# Tuning a minibinder against a DinB-like protein

How can one small protein hold a surface that is acidic at one end and largely nonpolar at the other? Carboxylates need partners to replace the water they shed, while nonpolar groups need a close fit. A site on a DinB-like domain-containing protein from Paenibacillus poses both problems.

Target sequence: MTYDTVSVIWDTIQERFYNMIQELTDDELSYGVGSATIGYMIRHNAEVEFLFADWYFGQELPADVEIRTSRGPSGDPNRYTSILEMLQLIQHSQDHIRQAMCTLPEQAWHVPMKSPMGTITPLQAVGRLLYHTSLHAGQIAFILKHTNPASISAKQQRSAPATLH

Starting minibinder, 86 residues: MVEVEDPHGNILELPLELLKGMEPGMITKRARDKDGRKYRVRFFAFPEPDGYATVYVVVTEVNDKGRLVPGVPSKQQVIRVPLEDN

This is the structural model for those sequences.
């Protein structure tokens, strides 16, 4: 089944992302360039997962999820600075998209679906989500390294798998 | 009307007009059973040469906020519906 293969890849990437962010502090969420902060990047990653679940998997946004980041970073850099709220949001978006994927009929995985972002298959949509998460993981690591190198070194030691260079 | 089964064994009735004339694609609707439980119903339609569509249906129980109700597996089923004439 397509989901069985996809979930192995998905979980591999999402575990690394979660491990990097779970040790962040509220103060570190405000690091960044203007409104393009680590907190913004975490929020945006979760929001894109909710949007893609709706657009490509037919799993509508929950009523308690507000999309705030669709026009890019703007406003107060301290807007997204609660690590507790960010971890709760990530858990929610991960549960939501995983349910959307695991209940998708096998025949639908290769059917192009229309969205404001264009027409792609659910399989391609997973690829875009994984790229998007990895992009933000790289941005976060870069910001941490150039703002507080001691903090990122400690996080990399705890987060790195034994075999990853 | 199209009748589909939900995870609790109840029958949900949805307008057949939603499914007629579909290209391969997806439609999502909300529904309630007789006990007030809320569902997300996803339809995935595939036109066939014989003038019918094969429609995969996934019925998922959700709470008032649209979140998944834990411990209730989605109900998957396959139906066939006639395409619009003309």
């Amino acid at each position: 089944m397509t989901y069985d293969t996809v979930s192995v890849i998905w979980d591999t990437i999402q575990e690394r992302f979660y491990n990097m962010i779970q040790e962040l502090t509220d103060d570190e969420l405000s690091y960044g360039v203007g409104s393009a902060t680590i907190g913004y990047m975490i929020r945006h990653n979760a929001e894109v997962e909710f949007l893609f679940a709706d657009w490509y998997f037919g799993q509508e946004l929950p009523a308690d999820v507000e999309i705030r980041t669709s026009r890019g970073p703007s406003g107060d850099p301290n807007r997204y600075t609660s690590i507790l709220e960010m971890l709760q949001l990530i858990q929610h978006s991960q549960d939501h998209i995983r349910q959307a994927m695991c209940t998708l009929p096998e025949q639908a995985w290769h059917v192009p679906m229309k969205s404001p972002m264009g027409t792609i298959t659910p399989l391609q949509a997973v690829g875009r989500l994984l790229y998007h998460t990895s992009l933000h993981a790289g941005q976060i690591a870069f910001i941490l390294k150039h703002t507080n190198p001691a903090s990122i070194s400690a996080k990399q030691q705890r987060s790195a798998p034994a075999t990853l260079h | 009307m199209v009748e589909v089964e939900d995870p609790h064994g109840n029958i949900l009735e949805l307008p057949l007009e939603l499914l007629k004339g579909m290209e391969p694609g997806m439609i999502t609707k909300r529904a309630r059973d007789k006990d007030g439980r809320k569902y997300r119903v996803r339809f995935f339609a595939f036109p066939e040469p014989d003038g019918y569509a094969t429609v995969y249906v996934v019925v998922t129980e959700v709470n008032d906020k649209g979140r998944l109700v834990p411990g209730v597996p989605s109900k998957q089923q396959v139906i066939r519906v006639p395409l619009e004439d003309n």

All structures and binding outcomes here are a computer model's predictions, not measurements. Each candidate is built from and compared with the template, the best design so far. Mutations are always in the binder.

## R30Y

What happens when tyrosine replaces arginine on strand 3? R30Y is predicted to bind worse. The arginine forms a salt bridge with target E60, which tyrosine only grazes. Losing the charge pair is the likely cost, and the template keeps R30.

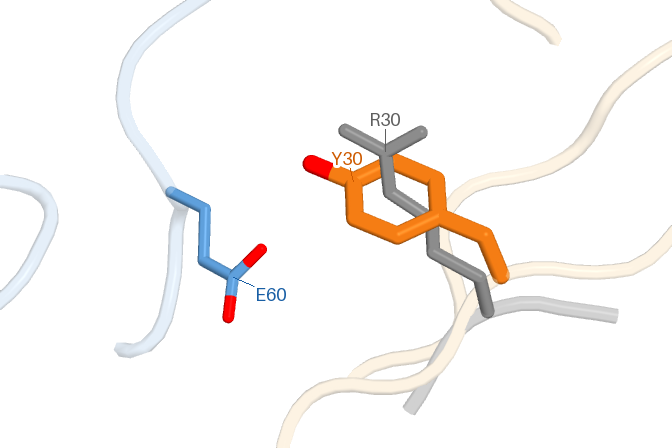
R30Y beside target E60, with the old side chain in gray, the new one in orange and the target in blue. In every panel, a dashed line is a polar contact in that particular model; some don't hold up in repeat predictions, and the text doesn't count them.

## G66R

How does a loop glycine respond to becoming arginine? G66R is expected to enhance affinity. Glycine merely brushes target P62, whereas arginine forms a salt bridge with target E60 and rests against A63. A long, positive side chain plausibly suits this acidic loop. This candidate becomes the template.

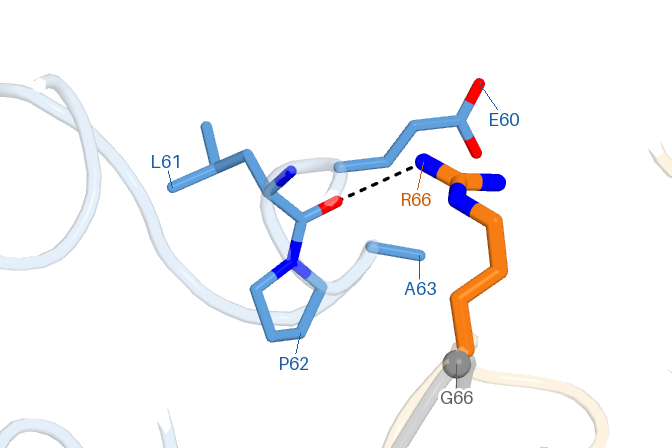
G66R with target E60, L61, P62 and A63.

## T60N

What does asparagine do in place of threonine on strand 5? T60N is expected to hurt, so threonine stays. Its light touch on target Q99 disappears, as do hydrogen bonds from binder S74 to Q99 and from binder R40 to target Q59. The cost may be indirect, since branched threonine generally suits strands better than asparagine.

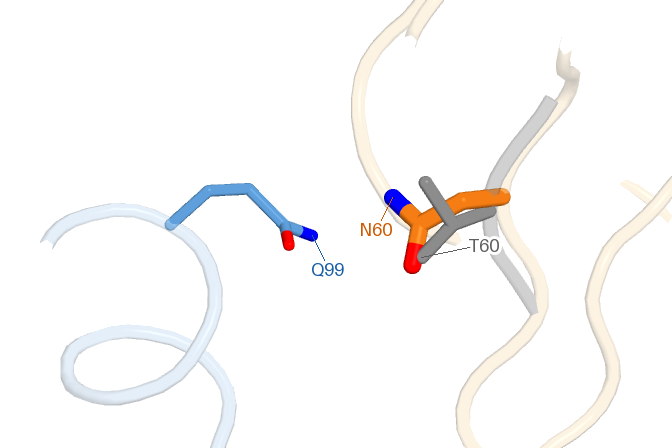
T60N near target Q99.

## F46H

How does histidine compare with phenylalanine on strand 4? F46H is predicted to bind far worse and is set aside. Phenylalanine lies against target Q107 and V111, while histidine finds no lasting contact. The smaller, more polar ring is probably a poor match for this patch.

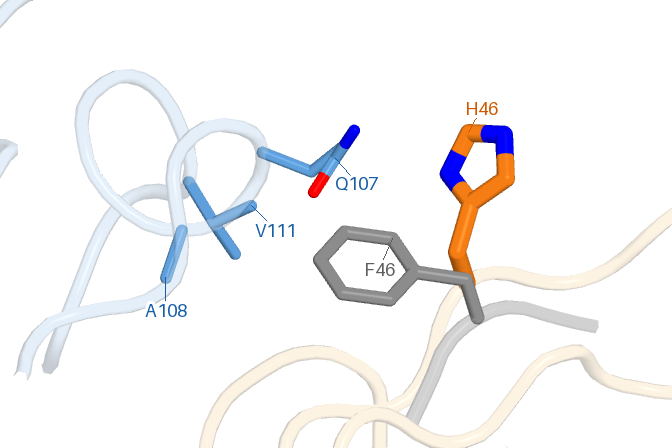
F46H with target Q107, A108 and V111.

## S74A

What follows when a loop serine loses its hydroxyl? S74A is expected to help, and it joins the template. The hydrogen bond to target Q99 goes, leaving alanine skimming Q99 and T103. Meanwhile, binder R40 and R42 gain hydrogen bonds to the target backbone at E60 and A100, respectively, which may more than repay the loss.

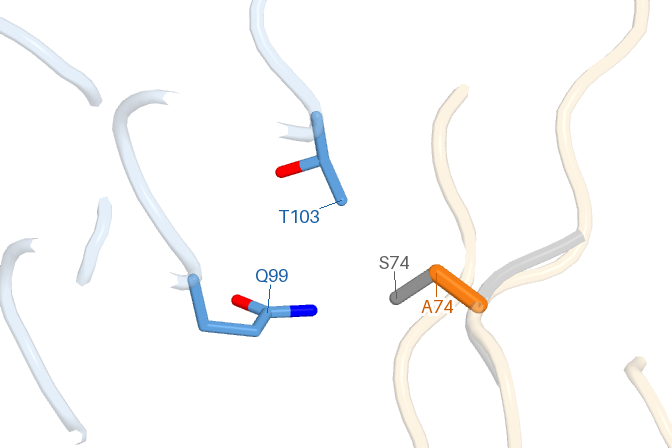
S74A beside target Q99 and T103.

## R30Y and K65R

What if R30Y comes with K65R in a loop? Together they are expected to reduce affinity sharply, and neither is kept. Tyrosine touches target E60 and hydrogen-bonds to it, but the salt bridge is gone. Binder R65 preserves lysine's backbone hydrogen bond with target A63 and its contact with D64. The lost charge at position 30 is again a suspect, though K65R's share is unknown.

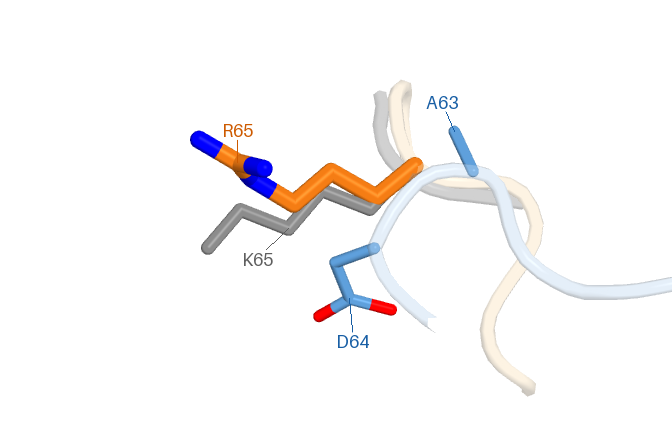
K65R with target A63 and D64.

## F46L

How does leucine fare at position 46? F46L is predicted to bind worse, so phenylalanine remains. In this template the ring spans target Q107, A108 and V111, while leucine reaches only Q107. Binder F44 picks up target Q107, V111 and M113 but leaves L104. Taken with histidine, this suggests that the position needs size as well as nonpolar character.

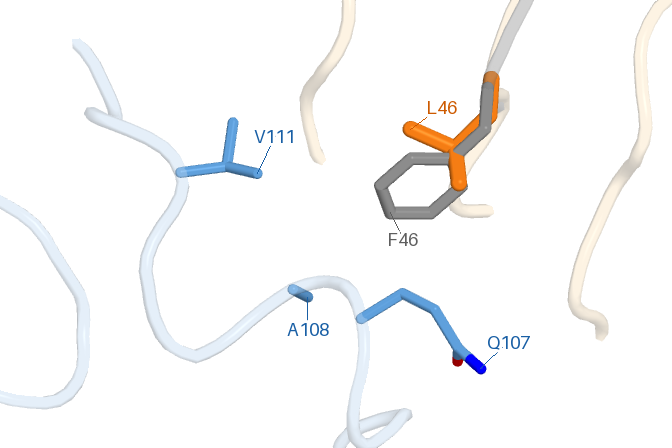
F46L with target Q107, A108 and V111.

## Y56H

What comes of exchanging the binder's strand 5 tyrosine for histidine? Y56H leaves predicted binding about the same. Histidine still meets target P105 but gives up tyrosine's contact and hydrogen bond with Q107, so those appear dispensable here. The template is unchanged.

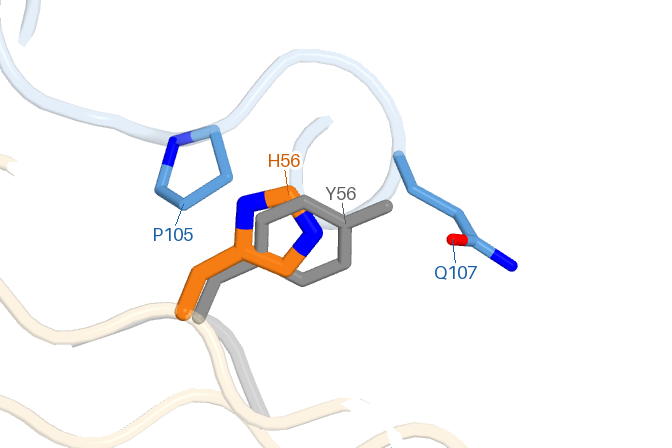
Y56H beside target P105 and Q107.

## V58L

What difference does one more carbon make on strand 5? V58L is expected to hurt badly and is dropped. Leucine keeps valine's contact with target T103 and adds P105, yet binder R40 and R42 lose hydrogen bonds to target Q59 and the A100 backbone, respectively. The extra bulk may keep the surrounding surfaces from settling together.

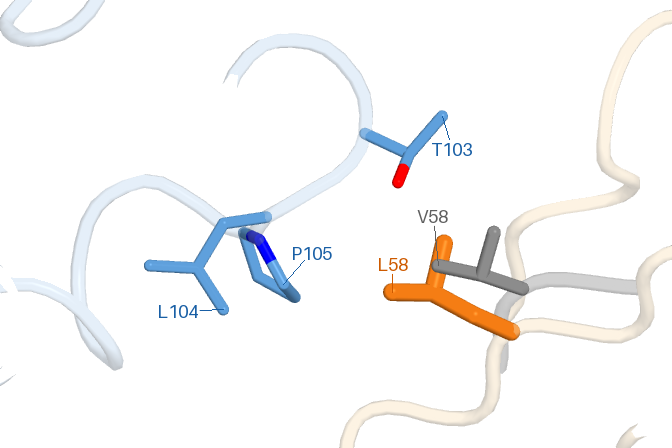
V58L with target T103, L104 and P105.

## R32V and R40S

What happens when arginines on strands 3 and 4 become valine and serine? The candidate with R32V and R40S is predicted to bind better and becomes the template. Position 32 has no stable target contact before or after. Serine gives up R40's hydrogen bonds to target Q59 and the E60 backbone, and binder R66 loses its salt bridge to E60, although binder R30 settles against that glutamate. These contacts do not explain the gain. Less crowding of positive charges on the sheet is one possibility, but neither mutation is tested alone.

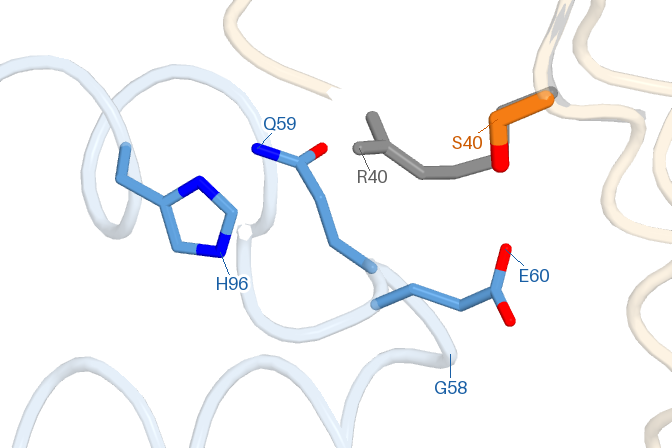
R40S with target G58, Q59, E60 and H96.

## S40I and K65N

How do isoleucine on strand 4 and asparagine in the loop work together? S40I with K65N is expected to enhance affinity, and both carry forward. Isoleucine leans on target E60, which serine scarcely reaches, and binder R66 regains its salt bridge there. Asparagine retains lysine's backbone hydrogen bond with target A63 and its contact with D64. The contacts change more at position 40, but the credit belongs to the pair.

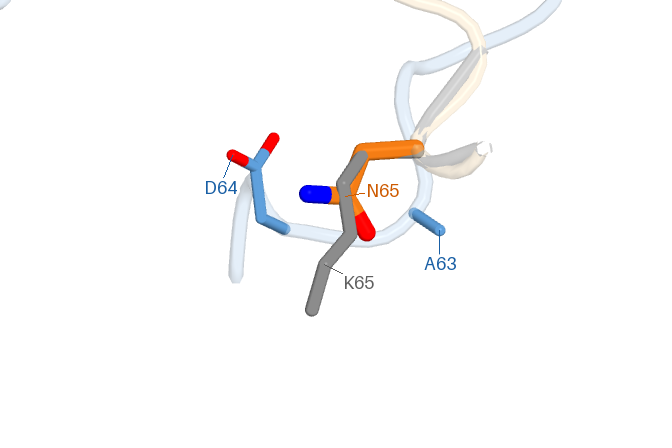
K65N beside target A63 and D64.

## M26V and L68I

What about two nonpolar swaps, on strand 3 and in a loop? M26V with L68I is expected to reduce affinity, and the template stands. Valine keeps target G58 and M113 but loses methionine's reach to F57. Isoleucine holds leucine's contact with target Q99 and adds Q59. Shortening residue 26 may be the cost, though contacts with target P62, A108 and V111 also slip elsewhere.

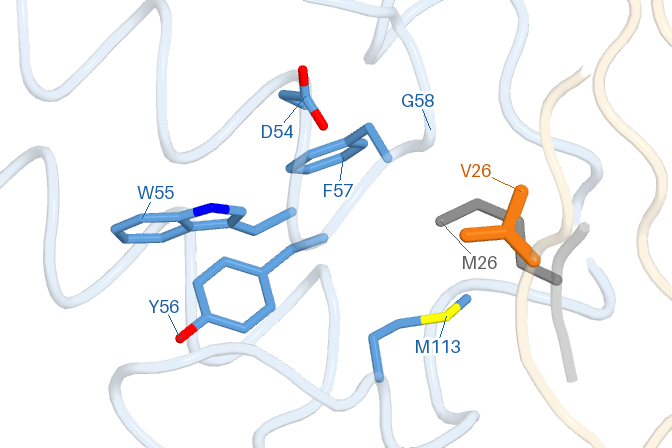
M26V with target D54 through G58 and M113.

## P24L and Y56N

What results from changing a loop proline along with the strand 5 tyrosine? With P24L and Y56N, the design is predicted to bind worse, so neither is adopted. Leucine loses proline's contact with target V111, and asparagine keeps target P105 but lets go of Q107. Binder F44 and F46 also lose target M113 and V111, respectively. Since Y56H sheds Q107 without apparent cost, losing the proline or the ring at position 56 seems a likelier cause.

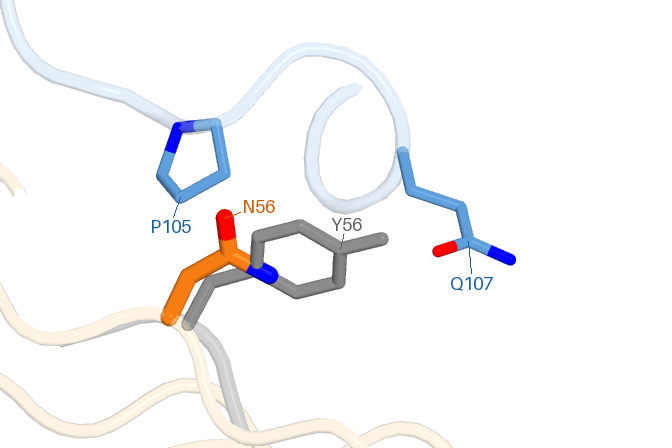
Y56N beside target P105 and Q107.

## V58S

How does position 58 respond to a small polar residue? V58S is predicted to bind far worse, and valine stays. Valine sits against target T103 and P105, whereas serine hardly reaches T103. A new hydrogen bond from binder Q76 to that threonine's backbone apparently cannot compensate. Alongside leucine, this suggests a space that closely fits valine.

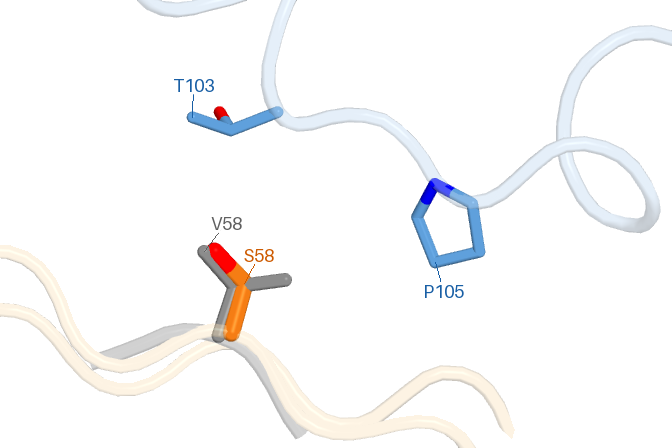
V58S with target T103 and P105.

## M26V and R67S

What if M26V is paired with serine in place of a loop arginine? M26V with R67S is expected to hurt and is left behind. Valine again misses target F57. Serine keeps a hydrogen bond to target H92 but loses arginine's salt bridge with D64 and its close fit against both. Either mutation could account for the decline, which comes despite a new salt bridge from binder E23 to target K114.

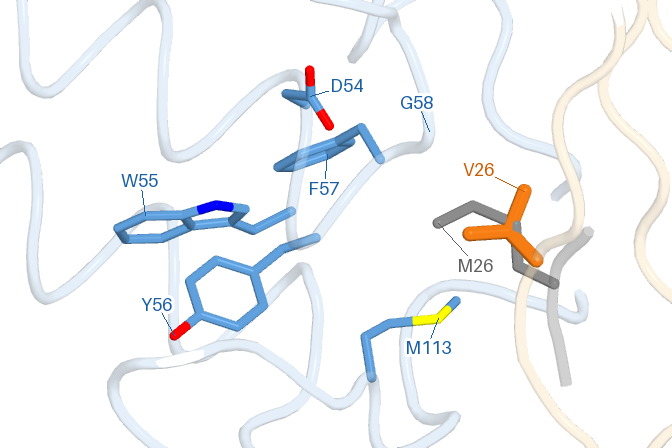
M26V shown with target D54 through G58 and M113.

## Y56H on the updated template

How does histidine at position 56 behave now that positions 32, 40 and 65 have changed? Y56H is again expected to make little difference to affinity. It keeps target P105 and loses Q107, supporting the idea that tyrosine's hydrogen bond adds little. The template retains tyrosine.

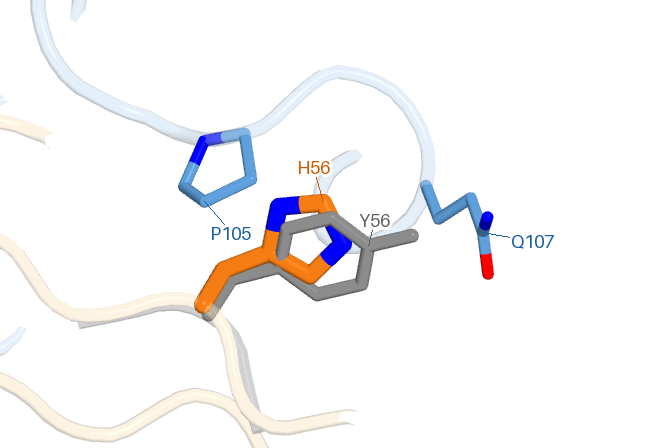
Y56H with target P105 and Q107.

## The resulting design

The best design overall is the template that follows S40I and K65N. Relative to the start it carries R32V, R40I, K65N, G66R and S74A, and it is predicted to bind far better.

Final sequence: MVEVEDPHGNILELPLELLKGMEPGMITKRAVDKDGRKYIVRFFAFPEPDGYATVYVVVTEVNDNRRLVPGVPAKQQVIRVPLEDN

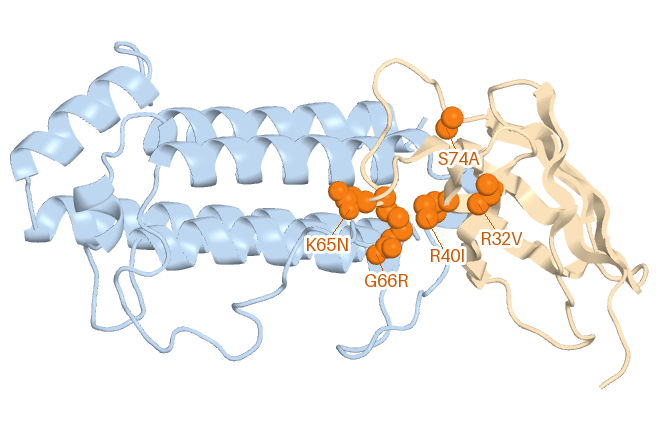
The whole final complex, with the target in pale blue, the binder in pale orange and side chains that differ from the start as orange spheres.

## What this target wants from a binder

At the acidic loop, the predictions favor well-placed arginines: binder R30 and R66 facing target E60, and probably binder R67 facing target D64 and H92. Positive charge is not needed everywhere, since the favored combinations put valine at binder position 32, isoleucine at 40 and asparagine at 65, which hydrogen-bonds through its backbone. Binder R42 bonds to target T103 and the backbone of F57 and A100, though it is never varied.

On the nonpolar side, the predictions favor a large hydrophobic ring at binder position 46, next to F44, and a valine-sized group at 58. Binder M26 and P24 also look worth keeping, on evidence from paired mutations only. Position 56 accepts tyrosine or histidine, 60 prefers threonine to asparagine, and 74 prefers alanine to serine.

The changes to avoid, by these predictions, are replacing the charge at binder position 30 with tyrosine, putting a smaller or more polar residue at 46, and making 58 either bulkier or small and polar.